# Interface edits in a minibinder against ribonuclease VapC

The target was bacterial ribonuclease VapC.

Target sequence: MSAPAGPLDALGRVVVDASVAIKWFVPEIHAAAARRLLREGLTLLAPDLIWAEVANALWRKWREQELPAEAVEGILDDFRRYPLHITSGESLYDVAWPVAQGSGRTFYDSLYLALAMSNGCPMVTADLRFYNAIKDTPWGRYCLWVEDVP

Starting binder sequence: MTIELKSGNRLIVAIEGDKVLLYIKAVSREQLQRNPRLGRQARWYSAEELAELRRRGPDPELTDDVFAIVERELRRARR

Predicted starting complex, target first:
Amino acid sequence: MSAPAGPLDALGRVVVDASVAIKWFVPEIHAAAARRLLREGLTLLAPDLIWAEVANALWRKWREQELPAEAVEGILDDFRRYPLHITSGESLYDVAWPVAQGSGRTFYDSLYLALAMSNGCPMVTADLRFYNAIKDTPWGRYCLWVEDVP
Amino acid sequence: MTIELKSGNRLIVAIEGDKVLLYIKAVSREQLQRNPRLGRQARWYSAEELAELRRRGPDPELTDDVFAIVERELRRARR
Repeated sequence: MSAPAGPLDALGRVVVDASVAIKWFVPEIHAAAARRLLREGLTLLAPDLIWAEVANALWRKWREQELPAEAVEGILDDFRRYPLHITSGESLYDVAWPVAQGSGRTFYDSLYLALAMSNGCPMVTADLRFYNAIKDTPWGRYCLWVEDVP
Repeated sequence: MTIELKSGNRLIVAIEGDKVLLYIKAVSREQLQRNPRLGRQARWYSAEELAELRRRGPDPELTDDVFAIVERELRRARR
């Protein structure tokens, strides 16, 4: 099969960010939509930054007394074993830097877009601020709102 | 506290006041692939919500004996 004609890989591959991944484990708004990505035939990609971002999100939930320490530990252990295809952030720098310059998003956020662009597939986000910031830019074609994933 | 389930997975149980948190931690990568992605989020239950969960019928992980343990521990904590 040849590469997809546009930025969308006919949903054979998607990049996921921490806002999506956390919802696999916690009952927040959009969690049902996020969990639909855990389906056969869909390859989940992420930059290695995602490990730190999910861990920090869970640490915050523990600090704010939303989750006890034992649950955070269990979730982190499970998450590390999910079949994510991880890309080194270093390998994405040449794409991520122009994205950060042009989009005004942080370099960290731009790594997710860079990975999506490099693979010719979308990223999926549940972070409304991020989505709104890029949806009407040239990079918006690489970003799906979590509830809009078919 | 943790409870070993028949699948080999472990149920993490945390009690705060009159509520209990339940999370099923996978024992292996294979179990994660076998347990549906529609699976078990870390969720807080009141005693009433826990009883309702138990009434919803057979669950391959949360059997009646597991519920009995959790409910007993919740009662001990509420004392």

All structures and binding outcomes described here were predicted by computation rather than measured.

## 1. V27R and L38V

The first candidate changed binder Val27, a loop residue whose backbone hydrogen-bonded to target Arg81, and binder Leu38 in helix 1, which had no consistent target contact. Our model estimated that the pair greatly boosted binding, and this candidate became the parent.

Arg27 only grazed target Arg81, and Val38 made no stable contact. Nearby, binder Gly39, Arg40 and Gln41 gained contacts with target Tyr82, Leu38 and Trp24, respectively, while some others disappeared. The benefit may have been indirect, and neither edit could be credited alone.

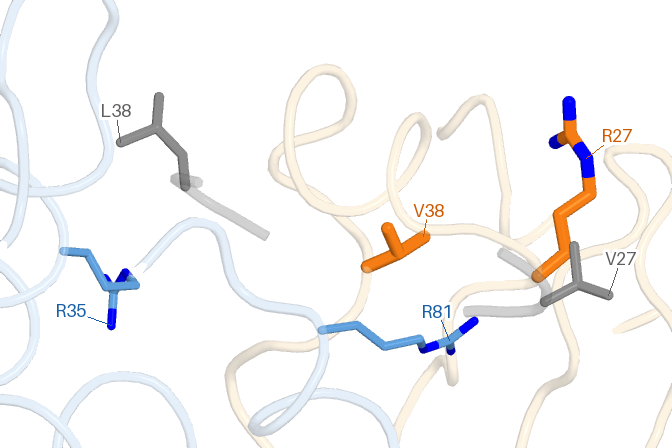
V27R and L38V, with old side chains in gray, new ones in orange, and target Arg35 and Arg81 in blue. These views use one predicted model apiece and draw its polar contacts as dashes; the text goes by what most predictions agree on, which may be fewer bonds.

## 2. P36L

Binder Pro36, in helix 1 and without a lasting target contact, became leucine. In the predictions, the P36L mutant looked like a large improvement, and it became the parent.

Leu36 packed against target Trp24, Phe25 and Tyr82. Binder Gln33 and Arg37 took over the contacts with target Tyr82 and Leu38. Covering the aromatic patch with a hydrophobic side chain probably drove the gain, although removing proline may also have helped the helix.

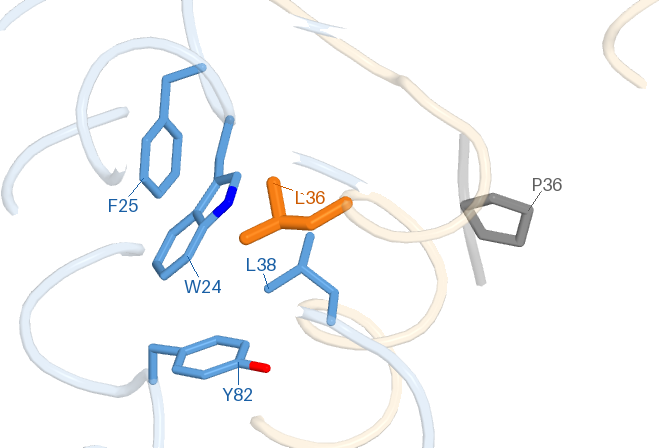
P36L with target Trp24, Phe25, Leu38 and Tyr82, the old binder superimposed on the new pose.

## 3. R37Q

Glutamine replaced binder Arg37 in helix 1, which rested on target Leu38, hydrogen-bonded to its backbone and formed a salt bridge with target Glu40. Computationally, the binder carrying R37Q bound comparably to the parent, which was retained.

Gln37 kept both interactions with target Leu38, suggesting that the lost salt bridge contributed little.

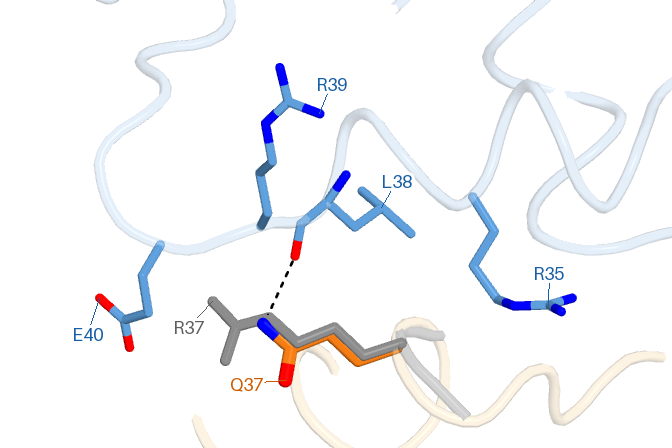
R37Q with target Arg35, Leu38, Arg39 and Glu40.

## 4. Q33I and L36P

In helix 1, isoleucine replaced binder Gln33, which touched target Tyr82 and Pro83, and proline replaced binder Leu36 on the aromatic patch. With both edits installed, the candidate was predicted to be a far inferior binder and was dropped.

Ile33 kept only target Pro83, while Pro36 left the patch. Since the contacts largely reverted to those preceding P36L, losing leucine was the likelier cause, though Q33I was not tested alone.

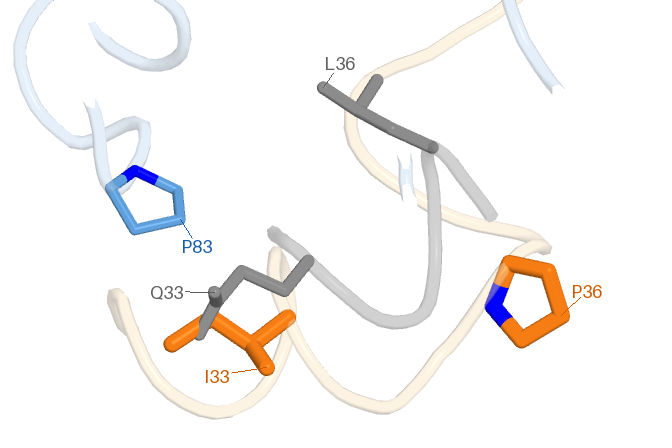
Q33I and L36P with target Pro83, the old binder superimposed on the new pose.

## 5. Y23V

Binder Tyr23 in strand 3 lay against target Phe25, Ile75 and Asp78 and hydrogen-bonded to Asp78. With Y23V in place, the modelled binder appeared to fall far short of the parent.

Val23 lost these contacts and merely brushed target Ala71. Valine presumably lacked both the reach of the ring and its hydrogen-bonding hydroxyl.

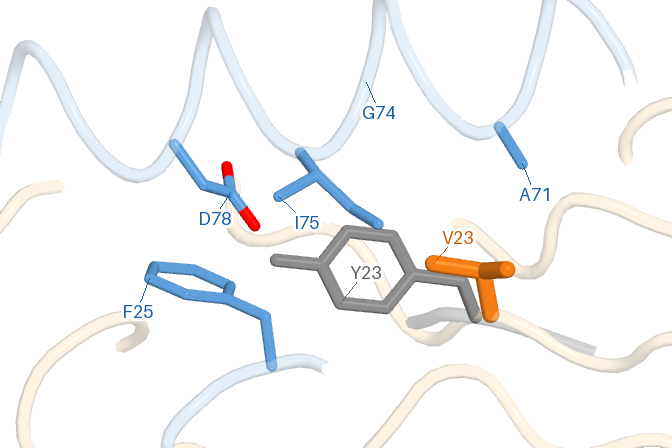
Y23V with target Phe25, Ala71, Gly74, Ile75 and Asp78.

## 6. R29E and Q41F

Binder Arg29 in helix 1 contacted target Arg81 and hydrogen-bonded to its backbone. The binder's loop residue Gln41 hydrogen-bonded to the backbones of target Lys23 and Val26 and lay along Phe25, Val26 and Pro27. Our model estimated that R29E with Q41F diminished binding.

Glu29 shifted to target Pro83. Phe41 additionally reached target Trp24, Ala31 and Arg35 but lost the hydrogen bonds. Broader packing may not have repaid the polar contacts lost at the two positions.

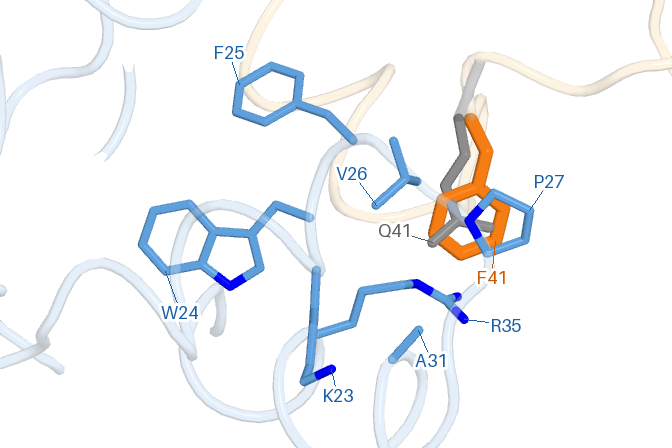
Q41F with target Lys23 through Pro27, Ala31 and Arg35.

## 7. L21F and A42F

Phenylalanine replaced both binder Leu21 in strand 3, which touched target Pro68 and Ala71, and binder Ala42, whose loop backbone hydrogen-bonded to that of target Phe25. Computationally, this candidate bound much less favorably than the parent.

Phe21 added target Leu67, and Phe42 exchanged its backbone bond for packing against target Phe25. Neighboring binder Gln41 lost its hydrogen bonds too. Bulk at position 42 may have displaced the loop, but the edits were not separated.

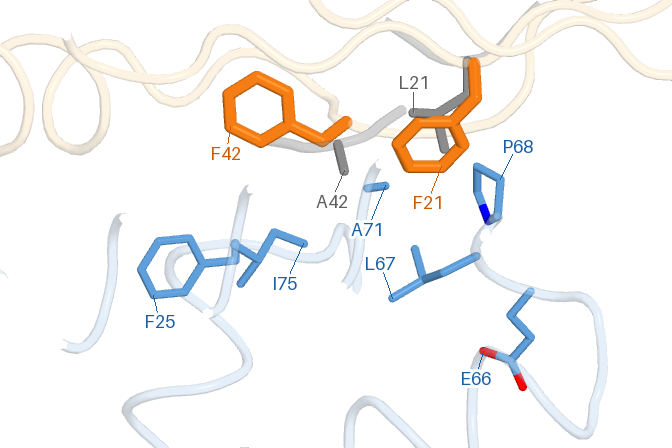
L21F and A42F with target Phe25, Glu66, Leu67, Pro68, Ala71 and Ile75.

## 8. K25I and A42D

Binder Lys25 in strand 3 touched target Gly74 and formed a salt bridge with Asp77, close to the like-charged Arg81. Binder Ala42 supplied the backbone bond to target Phe25. With K25I and A42D installed, the candidate was expected to be a far poorer binder.

No reliable binding arrangement emerged, so new contacts could not be assigned. Either losing the salt bridge or placing a charge beside target Phe25 could have contributed.

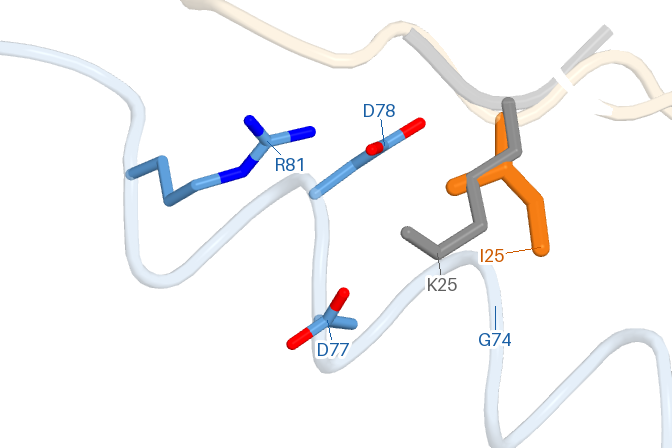
K25I with target Gly74, Asp77, Asp78 and Arg81, the candidate superimposed on the parent's pose.

## 9. L32N and Q41V

Binder Leu32 in helix 1 sat against target Asp78, Arg81 and Tyr82, while binder Gln41 hydrogen-bonded to target Lys23 and Val26. With L32N and Q41V in place, the modelled binder appeared to underperform the parent.

Asn32 kept only target Asp78, bonding to its backbone. Val41 preserved the packing but not the hydrogen bonds. Either loss could explain the decline.

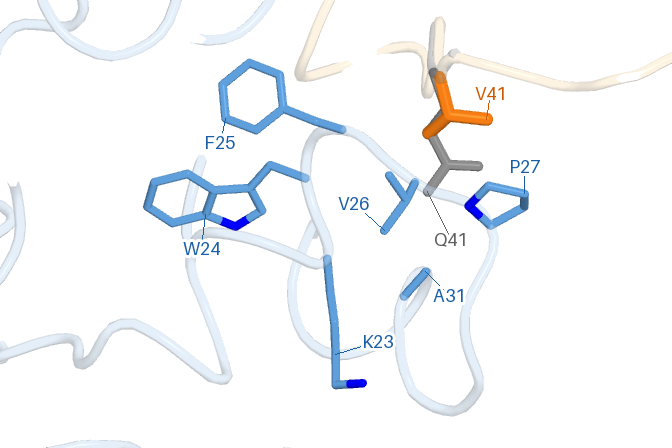
Q41V with target Lys23 through Pro27 and Ala31.

## 10. A26Q and R29K

The loop backbone of binder Ala26 hydrogen-bonded to target Asp78 and Arg81, and binder Arg29 also held Arg81. Our model estimated that A26Q with R29K weakened binding.

Gln26 lost the bond to target Asp78, and Lys29 scarcely reached Arg81. A larger residue may have shifted the loop, or lysine may have been a poor substitute for arginine's broad guanidinium group.

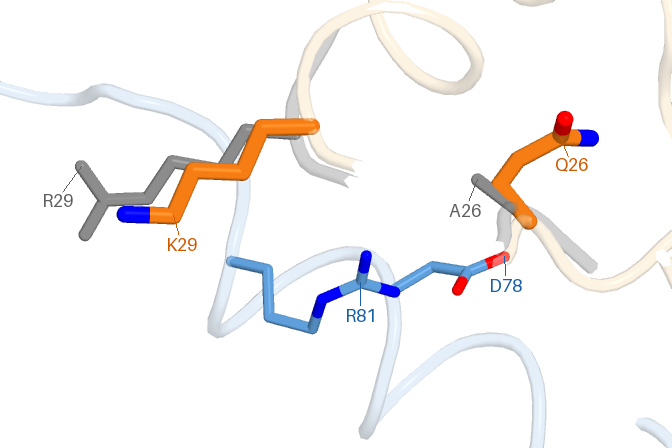
A26Q and R29K with target Asp78 and Arg81.

## 11. I12L and G39F

Binder Ile12 in strand 2 contacted target Glu70, and the binder's loop residue Gly39 grazed target Arg35. The mutant carrying I12L and G39F looked like a step backward in the predictions.

Leu12 only skimmed target Glu70 and Gly74. Phe39 met target Ala31, Ala32 and Arg35, but binder Arg37 stopped packing against target Leu38. Disturbing existing contacts possibly outweighed adding new ones.

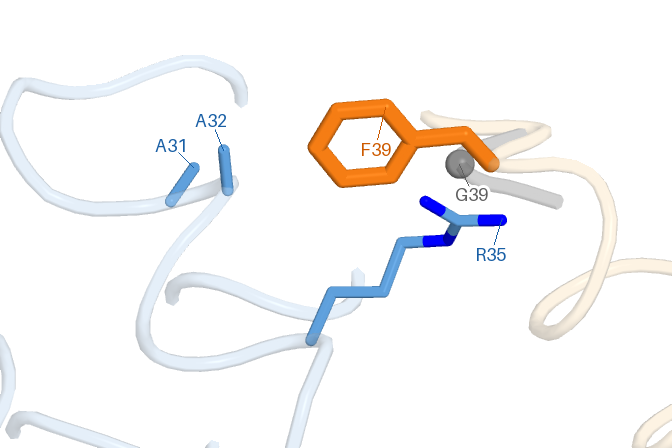
G39F with target Ala31, Ala32 and Arg35.

## 12. V38A

Binder Val38 in helix 1, in marginal contact with target Arg35, was shortened to alanine. Computationally, the candidate bound about as well as the parent and was not adopted.

Ala38 was equally peripheral, consistent with a minor role for this side chain.

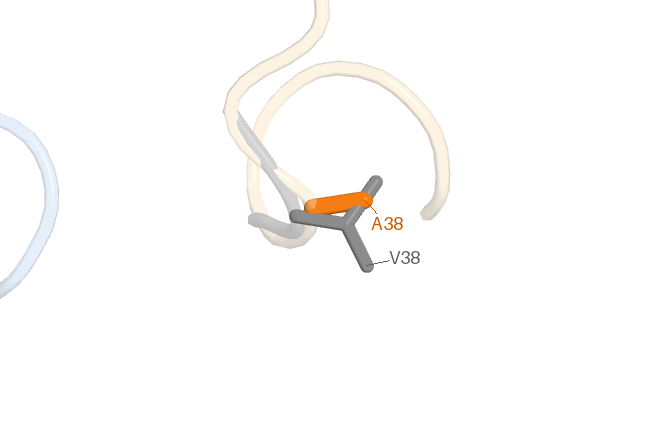
V38A, with no target residue near enough to draw.

## 13. A26V and S28Y

These edits changed two binder loop residues: Ala26, backbone-bonded to target Asp78 and Arg81, and Ser28, which brushed Arg81. With A26V and S28Y installed, the candidate was predicted to be a much weaker binder.

Tyr28 added no substantial contact, and binder Gln33 moved from target Pro83 toward Leu38. Binder Val26, like Gln26 earlier, lost the bond to target Asp78. This suggested a preference for a small residue, although position 26 was never edited alone.

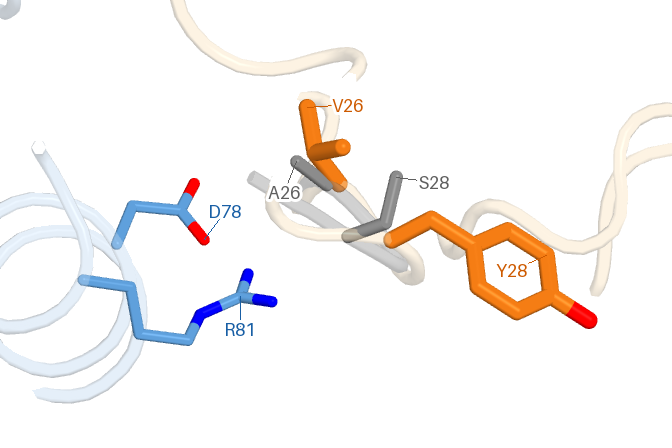
A26V and S28Y with target Asp78 and Arg81.

## 14. L36K

Lysine replaced binder Leu36, which covered target Trp24, Phe25 and Tyr82. With L36K in place, the modelled binder appeared to trail the parent.

Lys36 touched the same residues, so the contacts alone did not explain the decline. Holding a charged group against a nonpolar surface plausibly carried a desolvation cost.

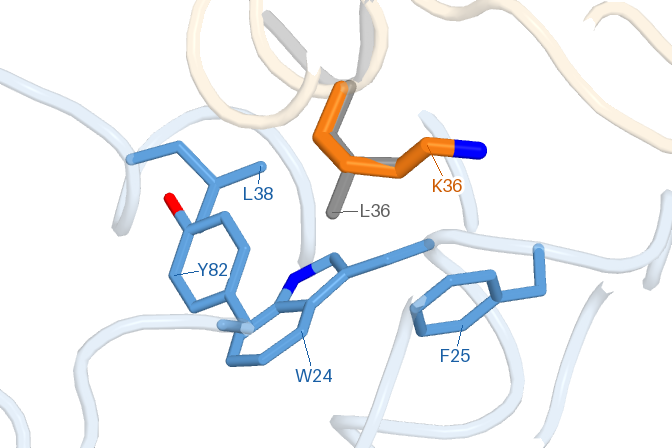
L36K with target Trp24, Phe25, Leu38 and Tyr82.

## 15. I24V

Binder Ile24 in strand 3 made only glancing contact with target Asp78. Our model estimated that I24V left binding essentially unchanged, and the parent was kept.

Val24 made the same faint contact and, being also β-branched, probably suited the strand equally well.

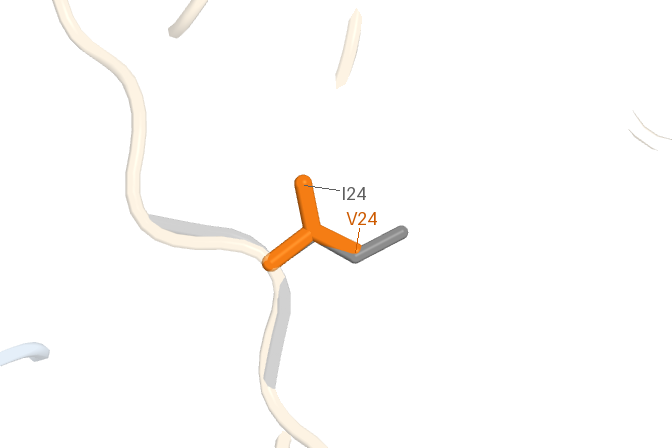
I24V, with no target residue near enough to draw.

## 16. L32E

Glutamate replaced binder Leu32, which lay against target Asp78, Arg81 and Tyr82. The L32E mutant looked like a setback for predicted binding.

Glu32 hydrogen-bonded to the backbone of target Tyr82 but lost Arg81 and brought its negative charge near Asp78. Repulsion and reduced hydrophobic packing probably outweighed the new bond.

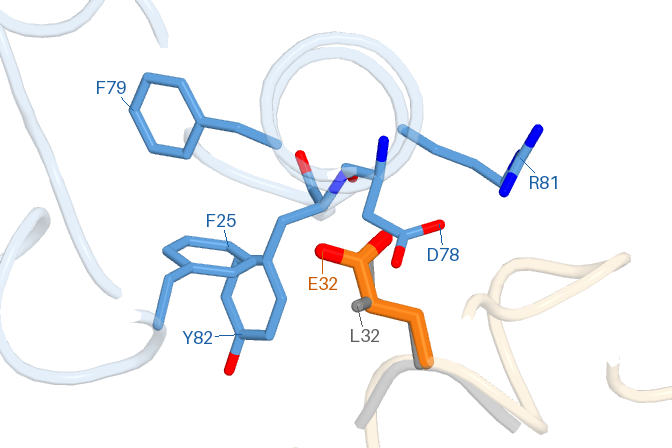
L32E with target Phe25, Asp78, Phe79, Arg81 and Tyr82.

## 17. L32H

The same binder leucine, beside target Asp78, Arg81 and Tyr82, was changed to histidine. Computationally, the binder carrying L32H bound far less favorably than the parent.

His32 reached target Phe25 and bonded to the Asp78 backbone but lost Arg81. Like asparagine and glutamate, it put a polar group where leucine seemed preferred, although the contacts did not explain the larger penalty.

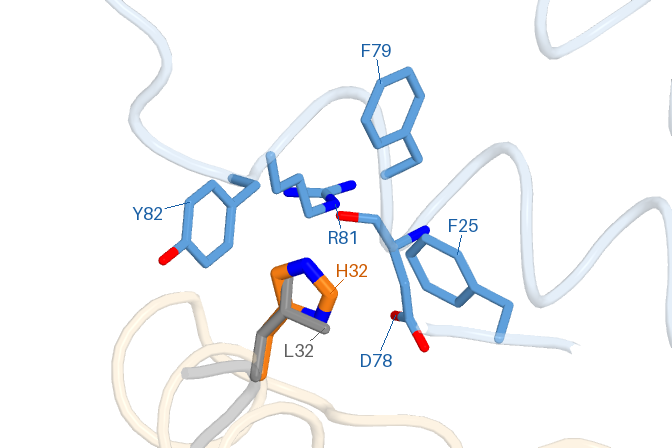
L32H with target Phe25, Asp78, Phe79, Arg81 and Tyr82.

## 18. Q33K

Binder Gln33 in helix 1 rested on target Tyr82 and Pro83. With Q33K installed, the candidate was predicted to be an equivalent binder and was not carried forward.

Lys33 kept both contacts, probably because its aliphatic stem packed much as glutamine's did.

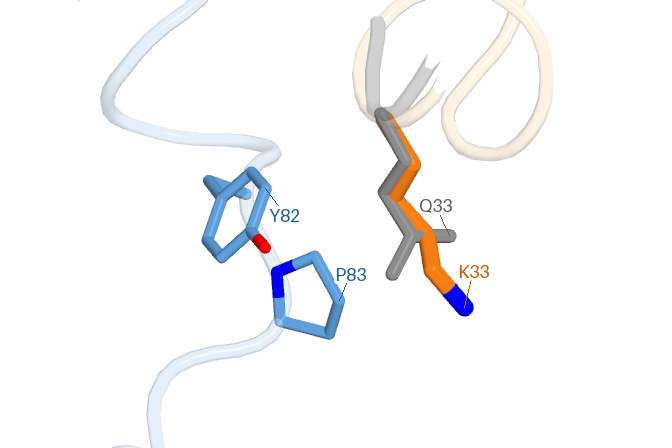
Q33K with target Tyr82 and Pro83.

## Final design and target preferences

The best design was candidate 2, carrying V27R, L38V and P36L. It had a confidently modelled interface and was predicted to bind far better than the starting binder.

Final binder sequence: MTIELKSGNRLIVAIEGDKVLLYIKARSREQLQRNLRVGRQARWYSAEELAELRRRGPDPELTDDVFAIVERELRRARR

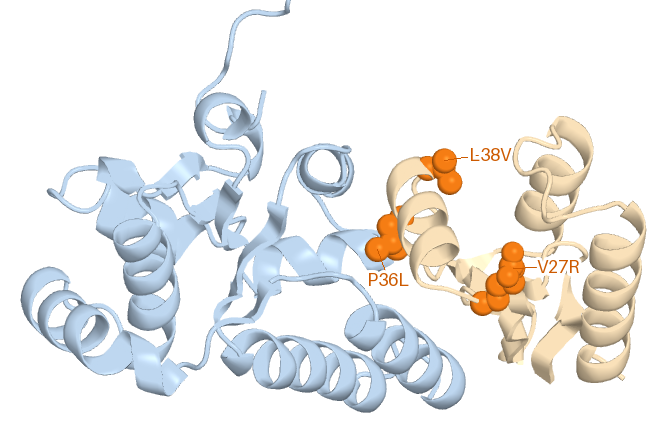
The final complex, with the target in pale blue, the binder in pale orange and side chains differing from the start as orange spheres.

The predictions favored hydrophobic coverage of target Trp24, Phe25 and Tyr82. Single edits supported leucine at binder positions 32 and 36, and tyrosine at 23, which combined packing with a hydrogen bond to target Asp78. Paired edits pointed more tentatively to small binder residues at 26 and 42 for backbone hydrogen bonding, glutamine at 41 to engage the target backbone, lysine at 25 opposite target Asp77, and arginine at 29 against target Arg81.

Binder positions 24, 33, 37 and 38 tolerated the single edits tried. The predictions disfavored polar or charged residues at 32, proline or lysine at 36, shortening Tyr23, and bulky additions that gained packing at the expense of hydrogen bonds to the target backbone.